# A nanobody against a Sulfuracidifex UPF0033 protein

A tyrosine stood on a helical face of the target, a UPF0033 domain-containing protein from Sulfuracidifex, between aliphatic side chains and a group of lysines. The binder addressing this surface was a nanobody.

Target sequence: MRSEVNLVGLCCSVPQLIVYSKVKKMKDNDVLEVVVERGSSQEQDVVMVIKKFGIDLVYSDEGDLRRYVIELPKARPRGLP

Starting nanobody: EVQLVESGGGLVQPGGSLRLSCAASGGTISDLLVGWFRQAPGKEREFVAAIDERNGWRAYADSVKGRFTISADNSKNTAYLQMNSLKPEDTAVYYCAKVEGDKISDWGQGTLVTVSS

Computed backbone of the complex, before any changes:
């Protein structure tokens, strides 16, 4: 399933919580797109979560915005229930 | 369904400490992503801290980093928020809740923390 979450305008570690929670629930065929302002605290939060799960950083720029594309490796073990 | 009950609020002087508890029933605390939130009078509810005990993940709002510590005790099925170096700005009703994706649910009734001289 493909879904999108827009974190623009959020602060104070809320983006980290949202992204962590959504990635934790992802299944092998899921795609999560995360929109942040380039260079923002939202972006920093997203990168921390992606690295926590061992996911490669994949993104594209859309002006002042950056869109991260998160997919789980199908063969890779995960520390998720 | 999971129920979360907050406790441990009270009146404390600036610089003091307080530990809040979030007791779970109908589910196991280590299977949950538990968040603490707070709402000061006239303000919107804001994020304070979260824990995913099973995966060893914790996050804190910038305003509380270094002062607050979130933890869980699986034997008591309870999450804790240790609040040190309390300031008047920390005065609020504190809530715990379950976080699933972008949904925050199963809110407790809240526990009042007042920091005043």
């Amino acid at each position: 399933m493909r879904s999108e979450v827009n974190l623009v305008g959020l602060c104070c570690s809320v983006p980290q919580l949202i992204v962590y929670s959504k990635v934790k629930k992802m299944k092998d065929n899921d795609v999560l797109e995360v929109v942040v302002e380039r260079g923002s605290s939202q972006e920093q939060d997203v990168v921390m979560v992606i690295k926590k799960f061992g996911i490669d950083l994949v993104y594209s720029d859309e002006g002042d915005l950056r869109r991260y594309v998160i997919e789980l490796p199908k063969a890779r073990p995960r520390g998720l229930p | 369904e999971v129920q979360l009950v907050e406790s441990g609020g009270g009146l404390v002087q600036p610089g003091g400490s307080l530990r809040l508890s979030c007791a779970a029933s109908g589910g196991t605390i280590s299977d949950l992503l538990v968040g603490w939130f707070r709402q000061a009078p006239g303000k919107e509810r804001e994020f304070v801290a979260a824990i995913d005990e099973r995966n060893g993940w914790r996050a804190y709002a910038d305003s509380v980093k270094g002062r607050f510590t979130i933890s869980a005790d699986n034997s008591k099925n309870t999450a804790y928020l240790q609040m040190n170096s309390l300031k008047p700005e920390d005065t609020a009703v504190y809530y715990c809740a379950k976080v699933e994706g972008d949904k925050i649910s199963d809110w407790g009734q809240g526990t009042l923390v007042t920091v005043s001289s």

All structures and outcomes here were computed, not measured, and real binding may differ. Numbering runs sequentially along each chain, without an antibody scheme, and mutations always refer to the binder.

Initially, binder L33, F47, W57 and V99 surrounded target L17. Binder D52 hydrogen-bonded to target Y20 and formed a salt bridge with target K24.

## R58→L + V99→L

With R58→L + V99→L, predicted binding weakened relative to the starting design. Binder R58 had only grazed target Q16, while V99 had rested against target L17. The variant could not be placed reliably, so neither leucine could be singled out.

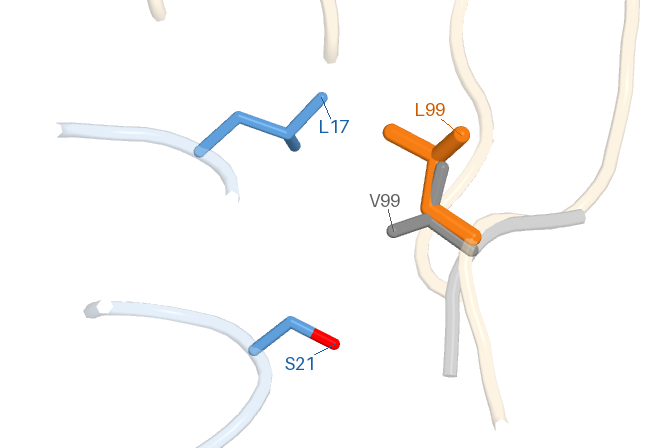
V99→L overlaid on the earlier pose near target L17 and S21, with the old side chain gray, the new one orange and target residues blue. Dashes in these pictures mark polar contacts in a single prediction; only those that persist from model to model count as bonds in the text.

## W57→E + G101→L

In the model, W57→E + G101→L probably impaired recognition. Binder W57 had covered target Q16, L17, Y20 and K52, and the G101 backbone had hydrogen-bonded to target S21. No dependable pose emerged; either the lost aromatic surface or the added bulk could have been responsible.

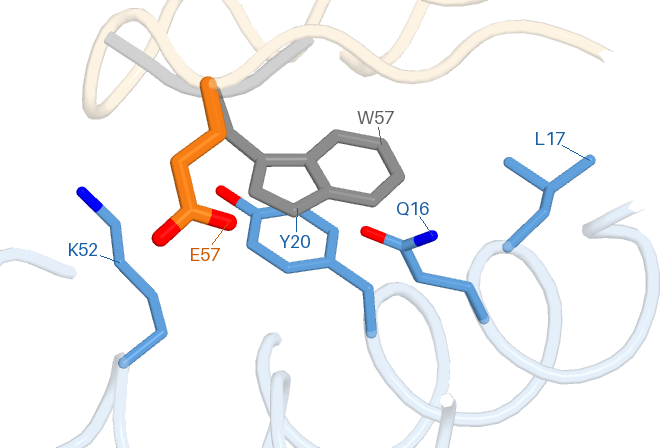
W57→E overlaid on the earlier pose, with target Q16, L17, Y20 and K52.

## G101→T

G101→T alone was predicted to lose on binding, and its pose was uncertain. Glycine, lacking a side chain, may have allowed the close approach or loop shape needed for the backbone bond to target S21.

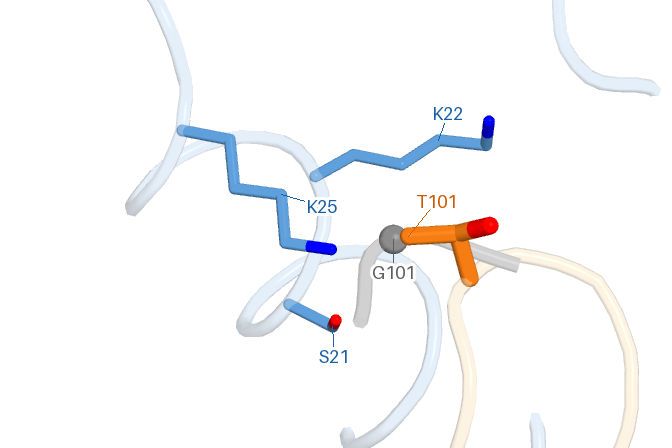
G101→T beside target S21, K22 and K25.

## L33→I

L33→I was computed to be roughly binding-neutral. The CDR1 side chain kept target Y20 and S21 and exchanged L17 for K24, apparently an even trade. The starting sequence remained the working design.

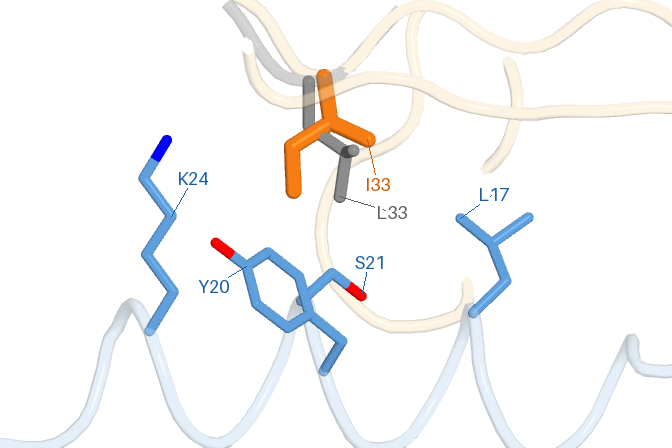
L33→I among target L17, Y20, S21 and K24.

## N55→D + A59→L

With N55→D + A59→L, the modelled interaction gained greatly in strength. In CDR2, N55 had made a backbone hydrogen bond to target K52. Aspartate still touched K52, bonded to target Y20 and took over the K24 salt bridge from binder D52, although binder R54 now lay near that like-charged lysine.

Binder A59 had scarcely reached target Q16, whereas leucine lay against S13, Q16 and L17. Both charge pairing and burial plausibly helped, and this variant became the working design.

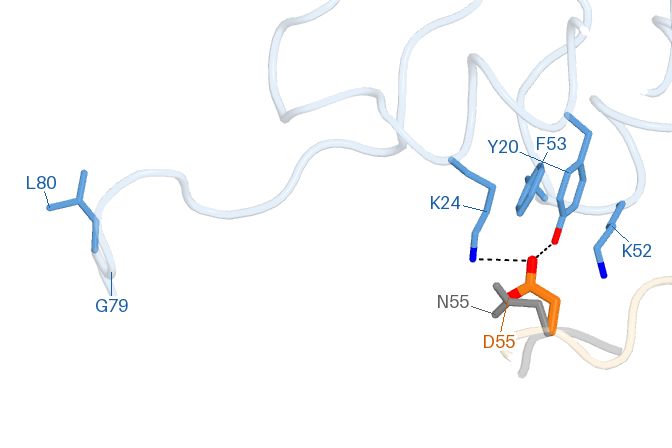
N55→D with target Y20, K24, K52 and F53.

## W57→F + G101→K

W57→F + G101→K proved strongly detrimental in the prediction, with no trustworthy pose. A smaller ring might have covered less of target L17 and Y20, while the new lysine replaced the glycine at target S21 and brought positive charge toward a lysine-rich helix. Their effects could not be separated.

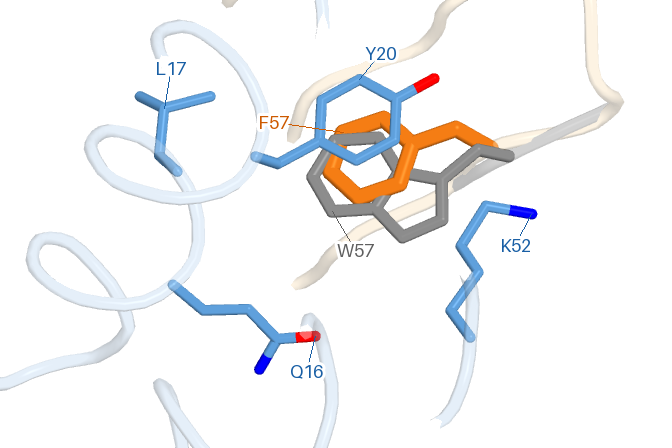
W57→F overlaid on the earlier pose, with target Q16, L17, Y20 and K52.

## D55→L + G101→I

Predicted binding fell sharply with D55→L + G101→I. Leucine touched target K24 and F53 and made a backbone bond to K52, but gave up the Y20 hydrogen bond, and the K24 salt bridge returned to binder D52. Isoleucine met target K25 without the bond to S21. The nonpolar contacts seemed poor substitutes for the polar ones.

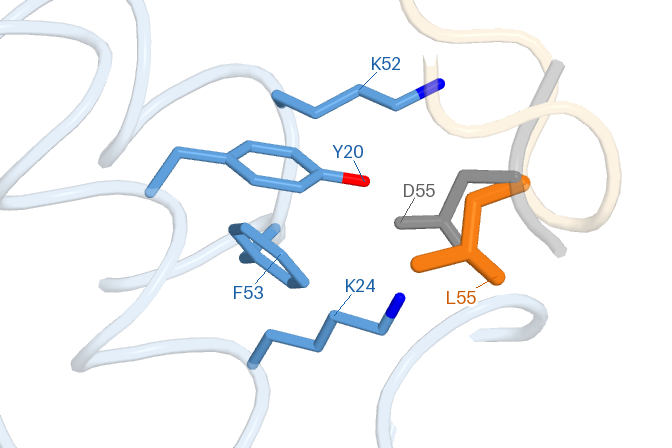
D55→L near target Y20, K24, K52 and F53.

## L59→A + E100→D

According to the model, L59→A + E100→D severely impaired recognition. Alanine withdrew from target S13 and L17 and only brushed Q16. In CDR3, E100 had skimmed target S21 and K25, whereas aspartate formed a salt bridge with K25. The lost leucine packing probably outweighed that bridge.

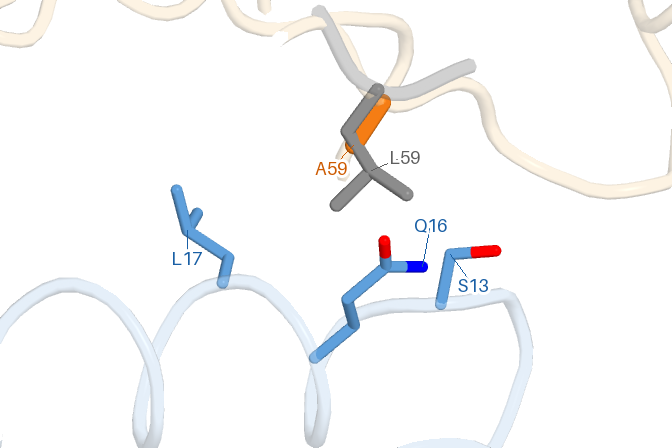
L59→A opposite target S13, Q16 and L17.

## L59→Y + D102→E

Against the working design, L59→Y + D102→E was expected to lose heavily. Tyrosine touched target S13 and Q16 and bonded to the S13 backbone, but missed L17. Binder D102 had been at the fringe of target I18 and K22; glutamate formed a salt bridge with K22. These polar gains may not have repaid the lost L17 contact.

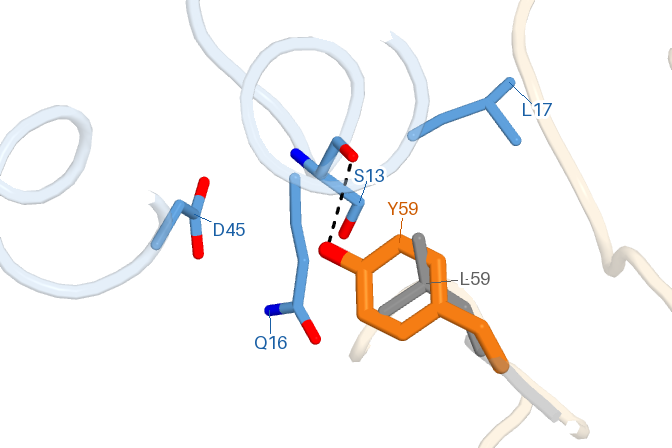
L59→Y with target S13, Q16, L17 and D45.

## L33→I + E100→D

L33→I + E100→D was a predicted gain for binding. Isoleucine retained target Y20 and S21 but released L17, and aspartate again paired with target K25. Binder D52 recovered its K24 salt bridge, while W57 left target Q16. The earlier neutrality of L33→I pointed toward the aspartate, though only indirectly. Both mutations entered the working design.

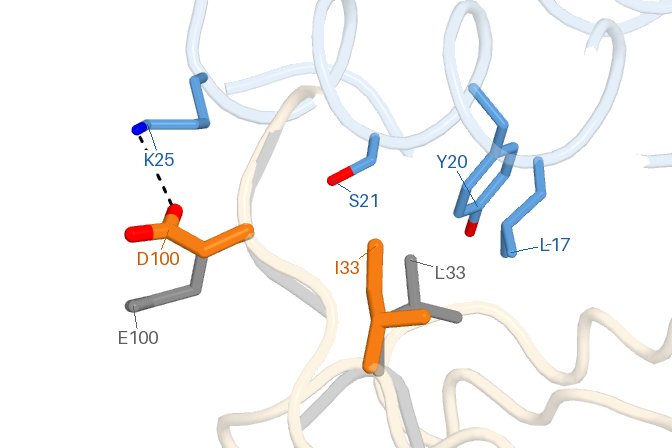
L33→I and E100→D with target L17, Y20, S21 and K25.

## D52→S

The modelled interaction lost much of its strength with D52→S. Serine still touched target Y20, but both the hydrogen bond to it and the salt bridge to target K24 disappeared. Although binder R54 no longer crowded K24, the short, neutral side chain apparently could not replace the carboxylate.

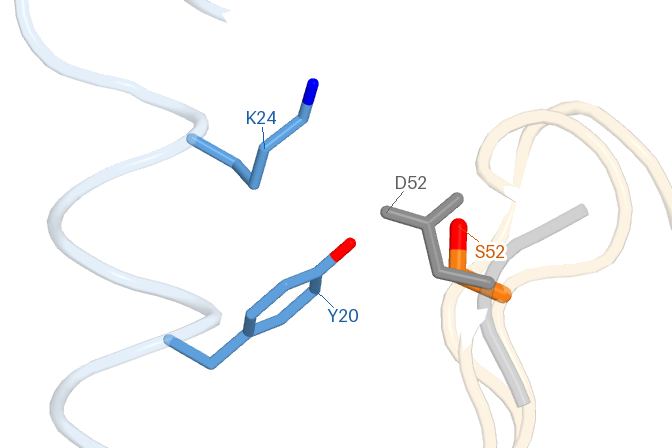
D52→S beside target Y20 and K24.

## L59→A + D100→E

The computed verdict on L59→A + D100→E was strongly unfavorable. Alanine again abandoned target S13 and L17, and the longer glutamate touched target K25 without a salt bridge. Small gains elsewhere, including binder W57 against target Q16, did not appear to compensate.

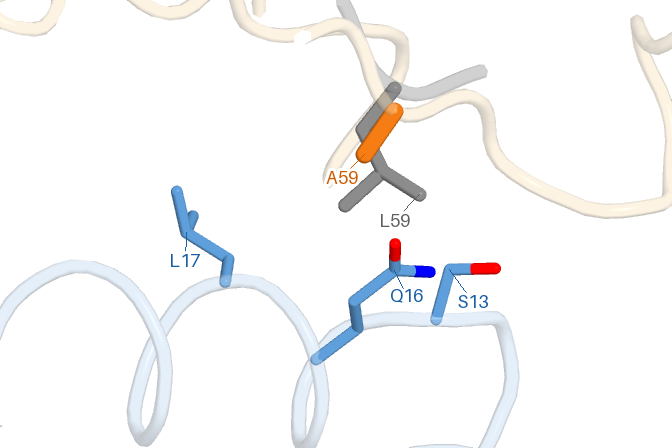
L59→A facing target S13, Q16 and L17.

## I104→F

I104→F improved predicted binding relative to the working design. The CDR3 isoleucine had made no lasting contact, whereas phenylalanine reached target V14, L17 and I18. Binder D102 also settled against target I18 and K22. The larger ring presumably buried an exposed hydrophobic patch, and it was carried forward.

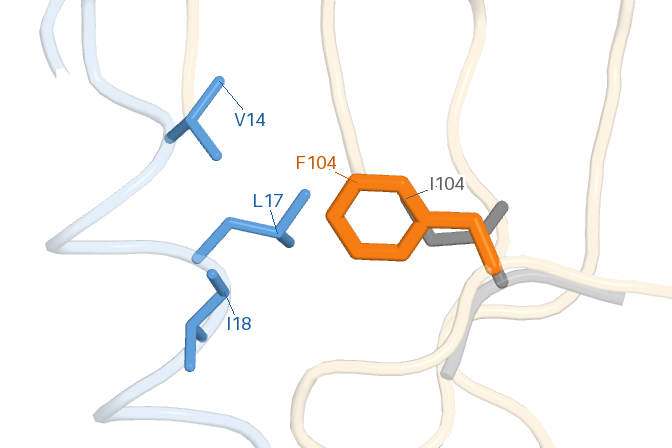
I104→F against target V14, L17 and I18.

## D55→A + D102→Y

D55→A + D102→Y was predicted to damage recognition badly. Binder D55 had bonded to target Y20 and paired with both K24 and K52, which alanine could not do. Tyrosine added bulk where D102 had met target I18 and K22. Without a reliable pose, the cause stayed unresolved.

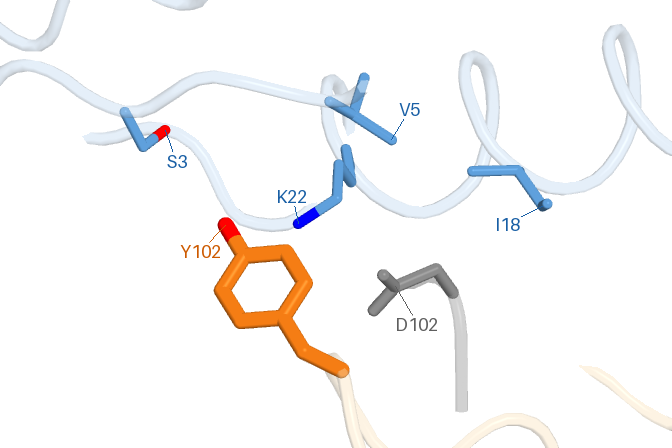
D102→Y overlaid on the earlier pose, with target S3, V5, I18 and K22.

## I33→S + L59→Q

In the model, I33→S + L59→Q lost to the working design by a wide margin. Serine let go of target Y20 and S21. Glutamine hydrogen-bonded to target Q16 and touched Y20, but left S13 and L17. The nanobody shifted, bringing its F37, E44 and E46 onto the target and parting its D52 from Y20. The two aliphatic side chains may together have held the orientation.

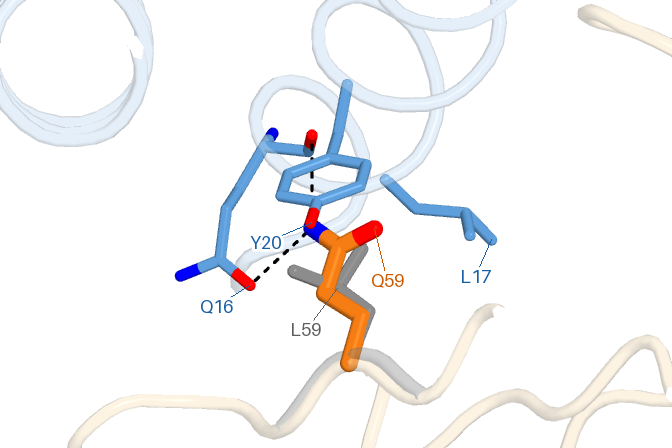
L59→Q with target Q16, L17 and Y20, the old binder overlaid on the new pose.

## W57→Y + L59→A

W57→Y + L59→A was a large predicted loss. Tyrosine kept target Y20 and bonded to Q16 but missed L17 and K52, while alanine barely reached Q16. Binder A50 gained target L17, and F104 lost target I18. Thinner coverage of L17 was a plausible cause.

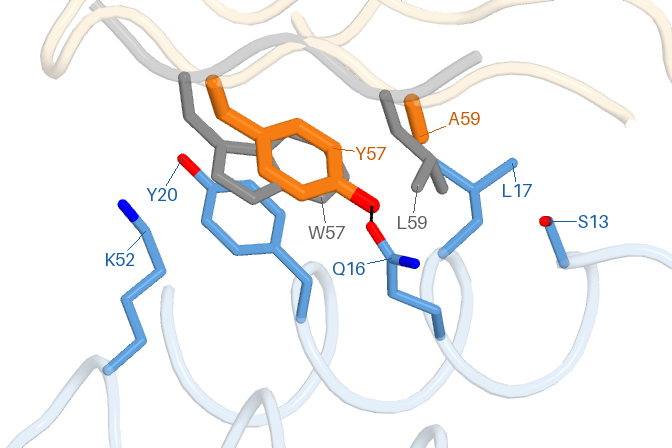
W57→Y and L59→A with target S13, Q16, L17, Y20 and K52.

## The resulting design

The best design carried L33→I + N55→D + A59→L + E100→D + I104→F. It had a confidently modelled interface and far better predicted binding than the start.

Final sequence: EVQLVESGGGLVQPGGSLRLSCAASGGTISDLIVGWFRQAPGKEREFVAAIDERDGWRLYADSVKGRFTISADNSKNTAYLQMNSLKPEDTAVYYCAKVDGDKFSDWGQGTLVTVSS

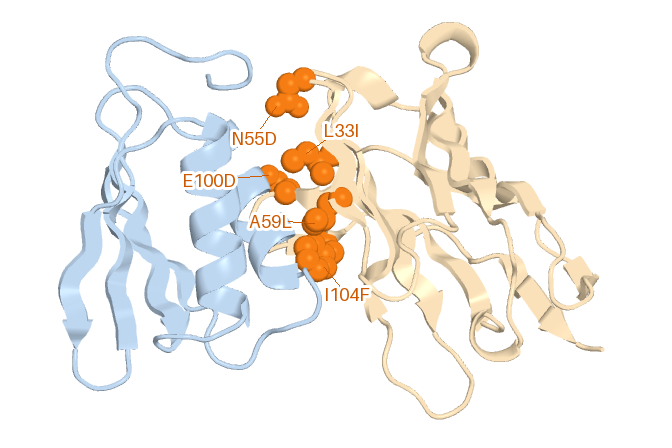
The final complex, with the target pale blue, the binder pale orange and side chains that differ from the start as orange spheres.

## What this target wanted from a binder

The predictions favored hydrophobic coverage of target L17 and its neighbors by binder F47, W57, L59, V99 and F104, with leucine or isoleucine at binder 33 against target Y20. They also favored short acidic side chains facing the lysines: binder D52 and D55 at target K24, both bonding to Y20, and binder D100 at target K25. The single mutations D52→S and I104→F gave the clearest evidence for these two needs.

The predictions argued against neutralizing those aspartates, adding a side chain at binder G101, or replacing binder W57 or L59, although the last two were only ever changed in pairs of mutations. New hydrogen bonds and salt bridges did not rescue variants that gave up the L59 contact with target L17.